Side-chain replacements in a minibinder against an unannotated Nocardiaceae protein

The surface this binder covers is built from helices, and it mixes aliphatic and aromatic side chains with several positively charged ones, mostly arginines. It belongs to the target, an unannotated protein from Nocardiaceae, and the sequence here may be just one domain of it. The binder is a 94-residue miniprotein that meets this surface mainly through its second and third helices.

Target sequence: MDIEERREDIIWRVVTKYCELRGSESALDRPSAYILLDGIFQRALLHHLAGNTSEVDAARAQLTAAFALLDLPNVTTS

Starting binder sequence: NISKKNKKKRLKKLRKLLKDFKKLIKKIKKDPSAKDFEENAKEAYKKIKYYVDKAEKDPNATEEDFDKVEDKAVGNIIMHSFLLEMLEKAAKEN

Computed backbone of the complex, before any changes:
């Protein structure tokens, strides 16, 4: 069972859908977006399990900011 | 080994987490922007429920067994809650 591969796929699908809804495209490729977002998510989980509610709220804000940074206008073609 | 009182307490918390996750899945199902993730969430719910039920039946279950299941439950709730929040925001801002 490839739980990590499934999590990377889910994260990338969320990134793709997020950008689609905003009429943009991701500034980062799939593995780079995964490293950035999964890192923040894992930190949020660790803080939640430790009872650090303020740090969970901070991680949520970091995820929101990360998605905003990935959100490039769809005006550039490579 | 986990005491019978502590096991009951851990199971009560896990059942509440499962109930909260089920409510979250209903929200995902109703949101057009997030509904494509419903099957992933339902699969995770089924796996977590299976392990909770298994731990309940196991007289030799340890604190570690419950820690692992709880970590999975909390992790999935956080992940699916975040994806719903992000997709809802993206849809409304557009």
């Amino acid at each position: 069972m490839d739980i990590e591969e499934r999590r990377e796929d889910i994260i990338w699908r969320v990134v793709t859908k997020y950008c689609e809804l905003r009429g943009s495209e991701s500034a980062l490729d799939r593995p780079s977006a995964y490293i950035l977002l999964d890192g923040i998510f894992q930190r949020a989980l660790l803080h939640h399990l430790a009872g650090n509610t303020s740090e969970v709220d901070a991680a949520r804000a970091q995820l929101t900011a990360a998605f905003a940074l990935l959100d490039l206008p769809n005006v550039t073609t490579s | 080994n986990i005491s019978k009182k502590n096991k009951k307490k851990r199971l009560k918390k896990l059942r509440k987490l499962l109930k909260d996750f089920k409510k979250l899945i209903k929200k995902i199902k109703k949101d057009p922007s997030a509904k494509d993730f419903e099957e992933n969430a339902k699969e995770a719910y089924k796996k977590i429920k299976y392990y909770v039920d298994k731990a309940e039946k196991d007289p030799n279950a340890t604190e570690e067994d419950f820690d692992k299941v709880e970590d999975k439950a909390v992790g999935n709730i956080i992940m699916h809650s975040f994806l719903l929040e992000m997709l809802e925001k993206a849809a409304k801002e557009n």

All structures and binding outcomes described here are computed, and none is measured. Each variant is made from and compared with the working design, meaning the best design so far, which at first is the starting binder.

Q: What does A90→W, near the end of binder helix 3, do?

A: It causes a large predicted loss. Alanine nestles against target Y18, L21 and R22, whereas with tryptophan the binder cannot be placed reliably on the target. The likely reason is that a spot suited to a methyl group has no room for an indole ring.

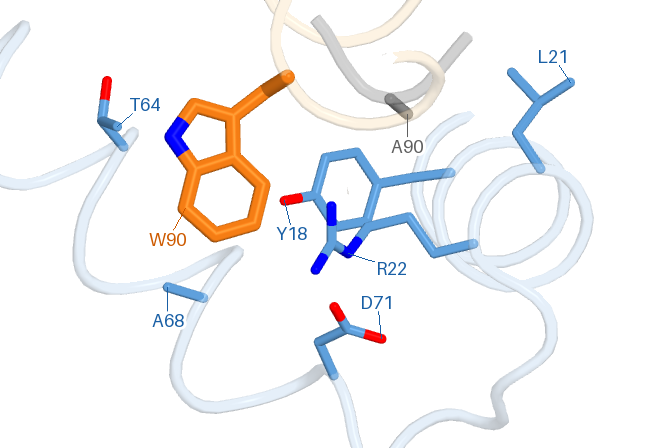
A90→W laid onto the earlier design's pose near target Y18, L21 and R22, with the old side chain gray, the new one orange and target residues blue. Throughout, dashed lines are the polar contacts of just the one model drawn; some don't hold up in repeat predictions, and the text doesn't count them.

Q: How does the charge reversal E85→K in helix 3 fare?

A: The result is a predicted loss. Glutamate forms a salt bridge with target R60, while lysine finds no lasting partner. The replacement removes an attraction and may add repulsion from the arginine.

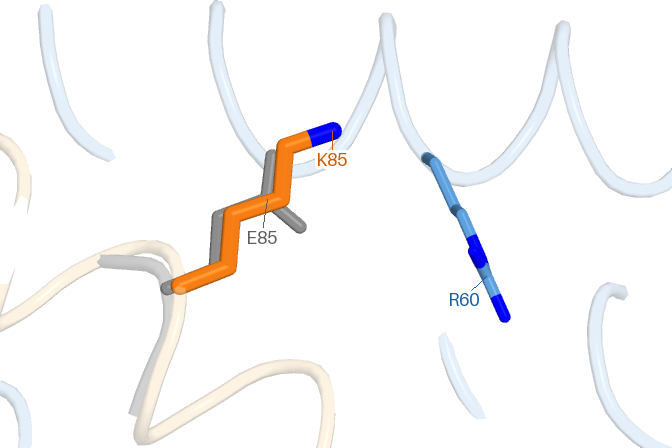
E85→K beside target R60.

Q: What follows from G75→T, earlier in the same helix?

A: A predicted loss follows. Glycine only grazes target L45, and threonine rests against target F41. The added contact does not pay off, perhaps because a side chain branched at its beta carbon fits awkwardly where this helix approaches the target.

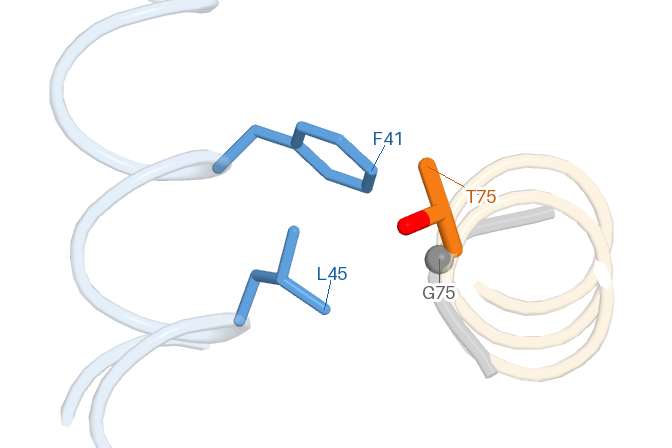
G75→T with target F41 and L45.

Q: What happens with an aromatic ring at position 85, in E85→W?

A: This variant shows a predicted loss. Tryptophan lies against target R60, and binder F82 picks up target A59, but the salt bridge is gone. Touching the arginine seems a poor substitute for pairing with its charge.

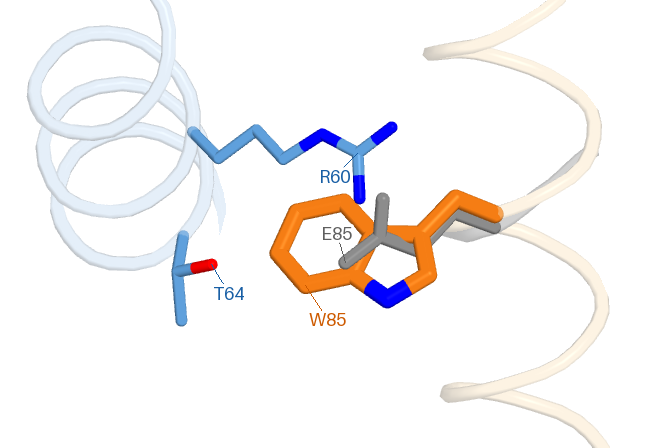
E85→W with target R60 and T64.

Q: How does L87→W, also in helix 3, compare?

A: Predicted binding is essentially unchanged, so L87 stays. Leucine contacts target K17, Y18 and L21, while tryptophan contacts V14 and K17. Elsewhere, binder D36 trades a backbone hydrogen bond for a salt bridge with target R13, binder F37 exchanges target R13 for I10, and binder M79 reaches target I11. The interface appears to absorb the ring by rearranging.

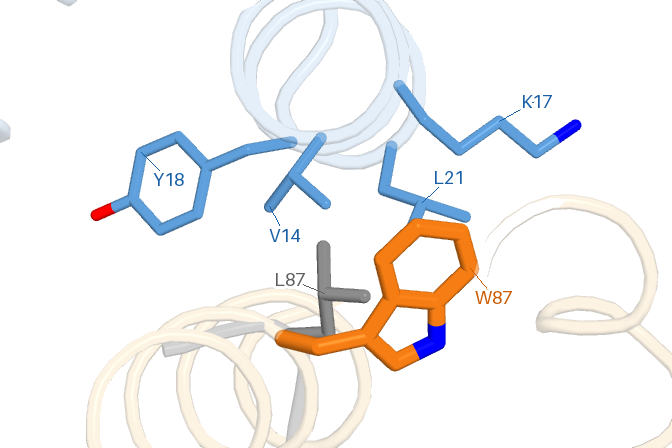
L87→W among target V14, K17, Y18 and L21.

Q: And what of L87→K?

A: Here the predicted loss is large. Leucine's contacts with target K17, Y18 and L21 give way to a model with no dependable binding arrangement. Since tryptophan is tolerated, size is an unlikely cause. More plausibly, a positive charge is unwelcome on a largely nonpolar patch beside the target's own lysine.

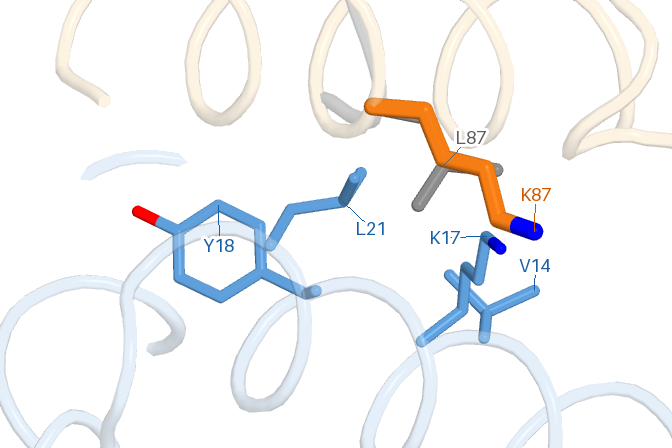
L87→K laid onto the earlier design's pose, with target V14, K17, Y18 and L21.

Q: What is the effect of E85→P?

A: It gives a predicted loss. Proline makes no consistent contact with the target, although binder F82 gains target A44 and binder A91 gains target L21. Proline may also strain the helix, but lysine, tryptophan and proline all give up the salt bridge to target R60, which is the simplest shared explanation.

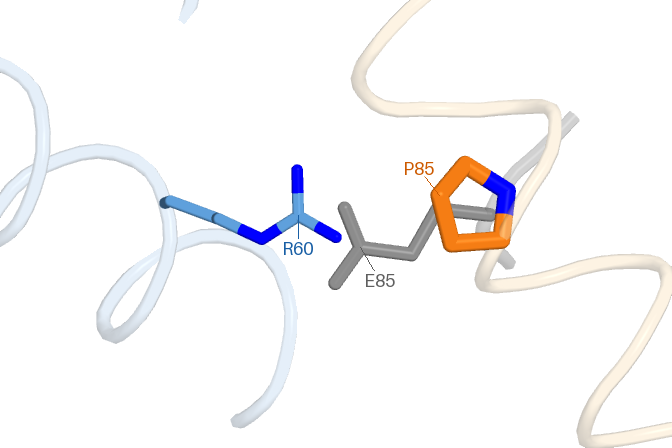
E85→P beside target R60.

Q: Does D71→S in helix 3 make a difference?

A: Yes, it brings a predicted gain, and this variant becomes the working design. Aspartate and serine alike only brush target L45 and L49. Further along, binder M86 gains target L63 and binder L87 loses target L21. These contacts do not clearly explain the gain, though a small neutral group may be easier than a charge to place near two leucines.

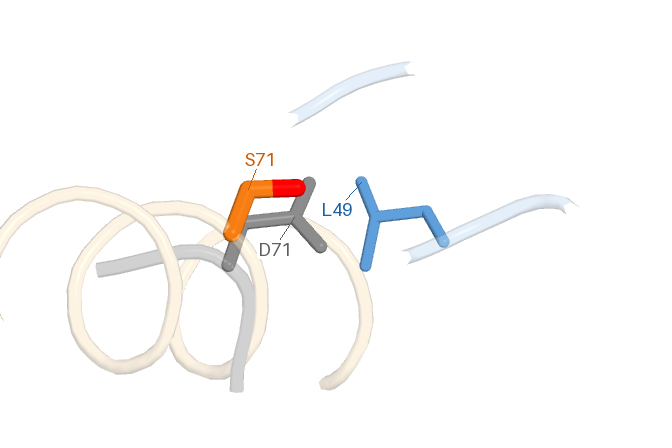
D71→S near target L49.

Q: With S71 in place, how does M86→L in helix 3 perform?

A: A loss is predicted. Methionine reaches target Y18, L63, T64 and F67, and leucine keeps only F67. Other contacts shift both ways, with binder I78, for example, moving from target A44 to F41. The long, flexible methionine probably fills this recess in a way that the shorter, branched leucine cannot.

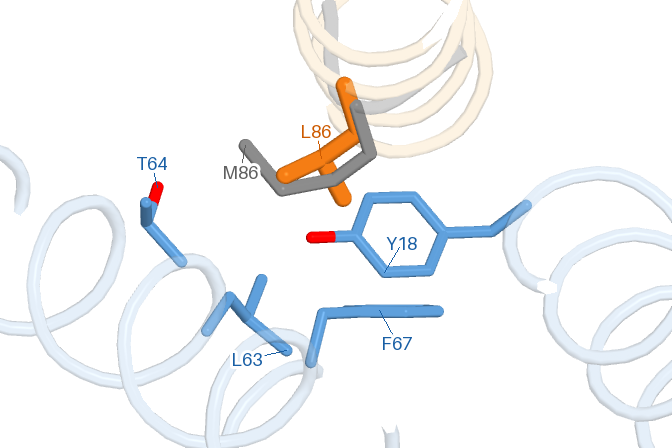
M86→L among target Y18, L63, T64 and F67.

Q: What does G75→V do?

A: It leads to a predicted loss. Where glycine skims target L45, valine skims R7, F41, Q42 and L45 without settling against any. Binder S71 gains target L45 and binder F82 gains target A59, but binder I78 loses target H48. As with threonine, a beta-branched side chain may disturb how the helix sits.

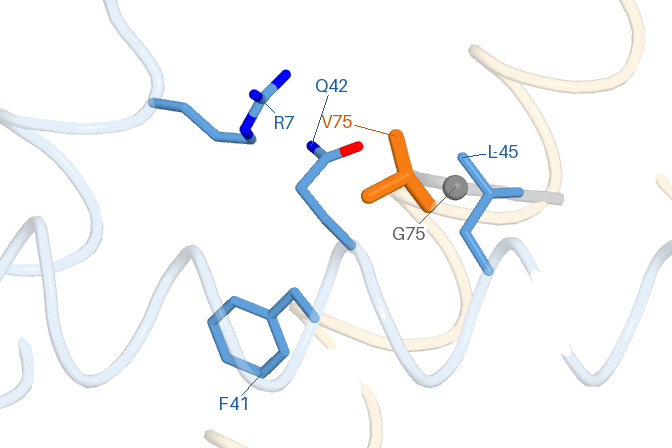
G75→V with target R7, F41, Q42 and L45.

Q: Over in binder helix 2, what comes of F37→L?

A: The outcome is a large predicted gain, and L37 joins S71 in the working design. Phenylalanine lies against target R13 and V14, while leucine lies against target I10. Neighbouring binder D36 now leans on target R13 and forms a salt bridge with it in place of a backbone hydrogen bond. Binder F82 also gains target A59, while binder E43 loses its salt bridge to target R6.

The smaller side chain may let helix 2 settle more comfortably. The D36 salt bridge is unlikely to be the whole story, since it also appears with L87→W, which brings no predicted gain.

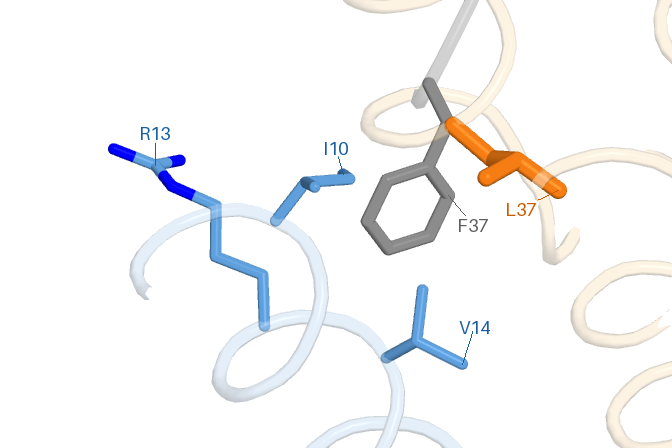
F37→L with target I10, R13 and V14.

Q: How does K72→R in helix 3 turn out?

A: There is no appreciable predicted change, and K72 is kept. Both side chains are long and positive, and both rest on target I3, so they seem to do the same job.

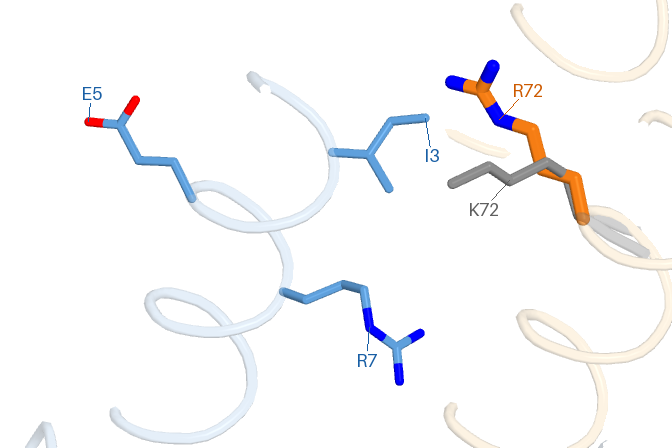
K72→R near target I3, E5 and R7.

Q: What happens when M79→R puts a charge into helix 3?

A: Predicted binding stays about level, and the working design retains M79. Methionine contacts target R7, I10, I11 and F41. Arginine keeps all but I10 and adds a salt bridge to target E5, but it also brings its charge close to target R7. Binder I78 loses target L45, and binder F82 loses target A44 and A59. The new attraction and these costs may roughly cancel.

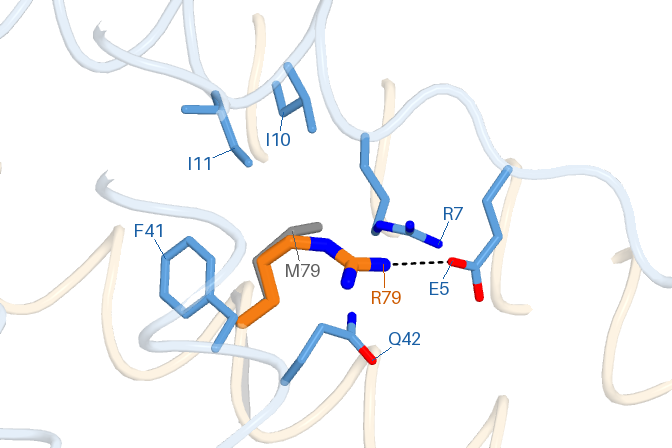
M79→R with target E5, R7, I10, I11 and F41.

Q: Does shortening a helix 2 side chain with N40→S matter?

A: It makes little predicted difference and is not carried forward. Serine touches target I10 just as asparagine does, and binder E43 regains its salt bridge with target R6 to no evident benefit.

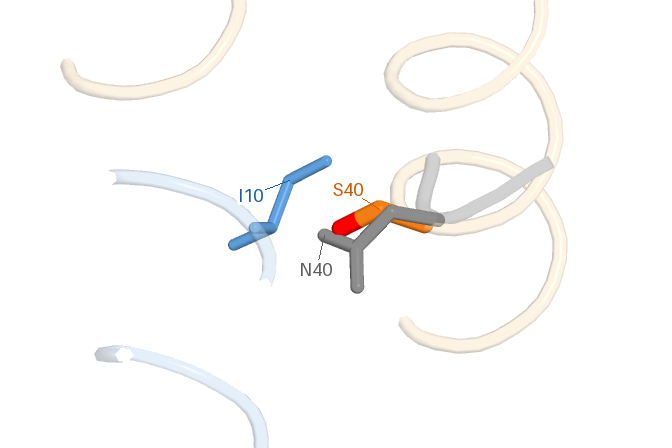
N40→S beside target I10.

Q: What results from F82→W in helix 3?

A: A predicted gain results, and W82 enters the working design. Phenylalanine contacts target F41, A44, A59, R60 and L63. Tryptophan keeps them all and extends to target V56, although binder I78 loses target L45. This mostly nonpolar hollow apparently has spare room that the larger ring fills.

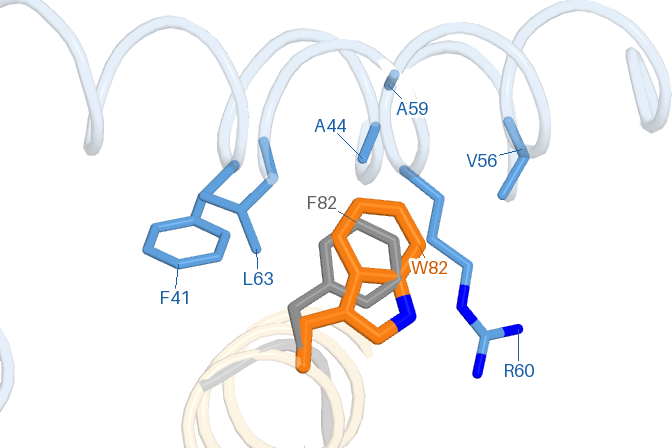
F82→W among target F41, A44, V56, A59, R60 and L63.

Q: Against this working design, how does N40→D fare?

A: Neither a gain nor a loss is predicted, so N40 remains. Aspartate preserves the contact with target I10 and adds a salt bridge to target R6. An ion pair can be worth little when water competes for both charges, which may be the case here.

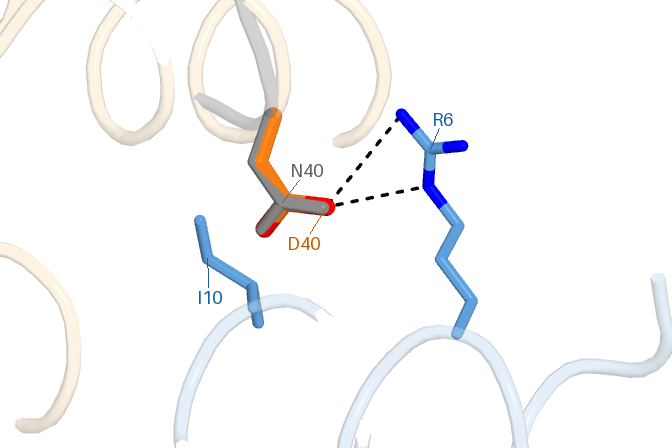
N40→D with target R6 and I10.

Q: What about removing a charge from helix 2 with E43→N?

A: The prediction is much the same, and E43 is retained. In the working design, glutamate lies against target R6 and forms a salt bridge with it. Asparagine hardly reaches that arginine, while binder M79 gains target I10. This again suggests that pairing with target R6 contributes little.

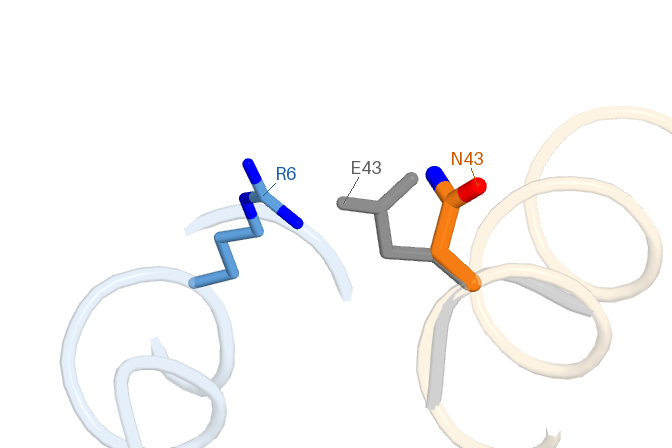
E43→N beside target R6.

Q: What is the effect of N40→H?

A: Predicted binding holds steady, and the replacement is not adopted. Histidine keeps asparagine's contact with target I10 and also rests on target R6. With serine, aspartate and histidine all comparable to asparagine, this position seems to accept a range of polar side chains.

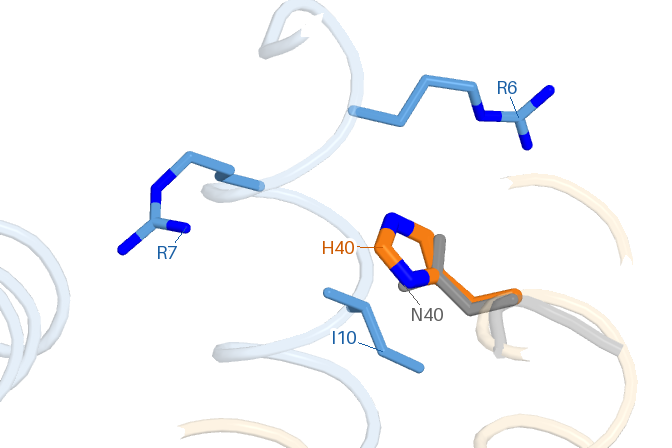
N40→H with target R6, R7 and I10.

The best design overall carries F37→L + D71→S + F82→W. It shows a large predicted gain over the starting binder, and its interface is modelled with confidence.

Final binder sequence: NISKKNKKKRLKKLRKLLKDFKKLIKKIKKDPSAKDLEENAKEAYKKIKYYVDKAEKDPNATEEDFDKVESKAVGNIIMHSWLLEMLEKAAKEN

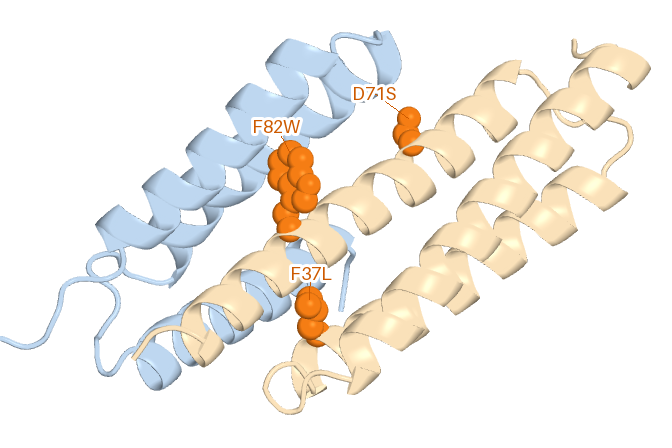
The whole final complex, with the target pale blue, the binder pale orange and the side chains of binder L37, S71 and W82 as orange spheres.

The predictions favor a binder whose helix 3 presents a closely fitted nonpolar face. Tryptophan suits position 82, in the hollow lined by target F41, A44, V56, A59, R60 and L63. Methionine does better than leucine at 86, against target Y18, T64 and F67, and either leucine or tryptophan serves at 87. Binder V74, I78 and L83 extend this face but are untested, while M79 can give way to arginine with little predicted change.

Smaller side chains are favored at several other binder positions: serine over aspartate at 71, glycine at 75, alanine at 90 and, by a large margin, leucine over phenylalanine at 37, next to target I10. Among the charge pairs, binder E85 with target R60 has the best support. Binder D36 and E93 pair with target R13 and R22 respectively but are not varied, and pairing with target R6 from position 40 or 43 appears optional.

The predictions argue against a bulky ring at binder position 90 and lysine at 87 most strongly. They also disfavor beta-branched residues at 75 and giving up the glutamate at 85.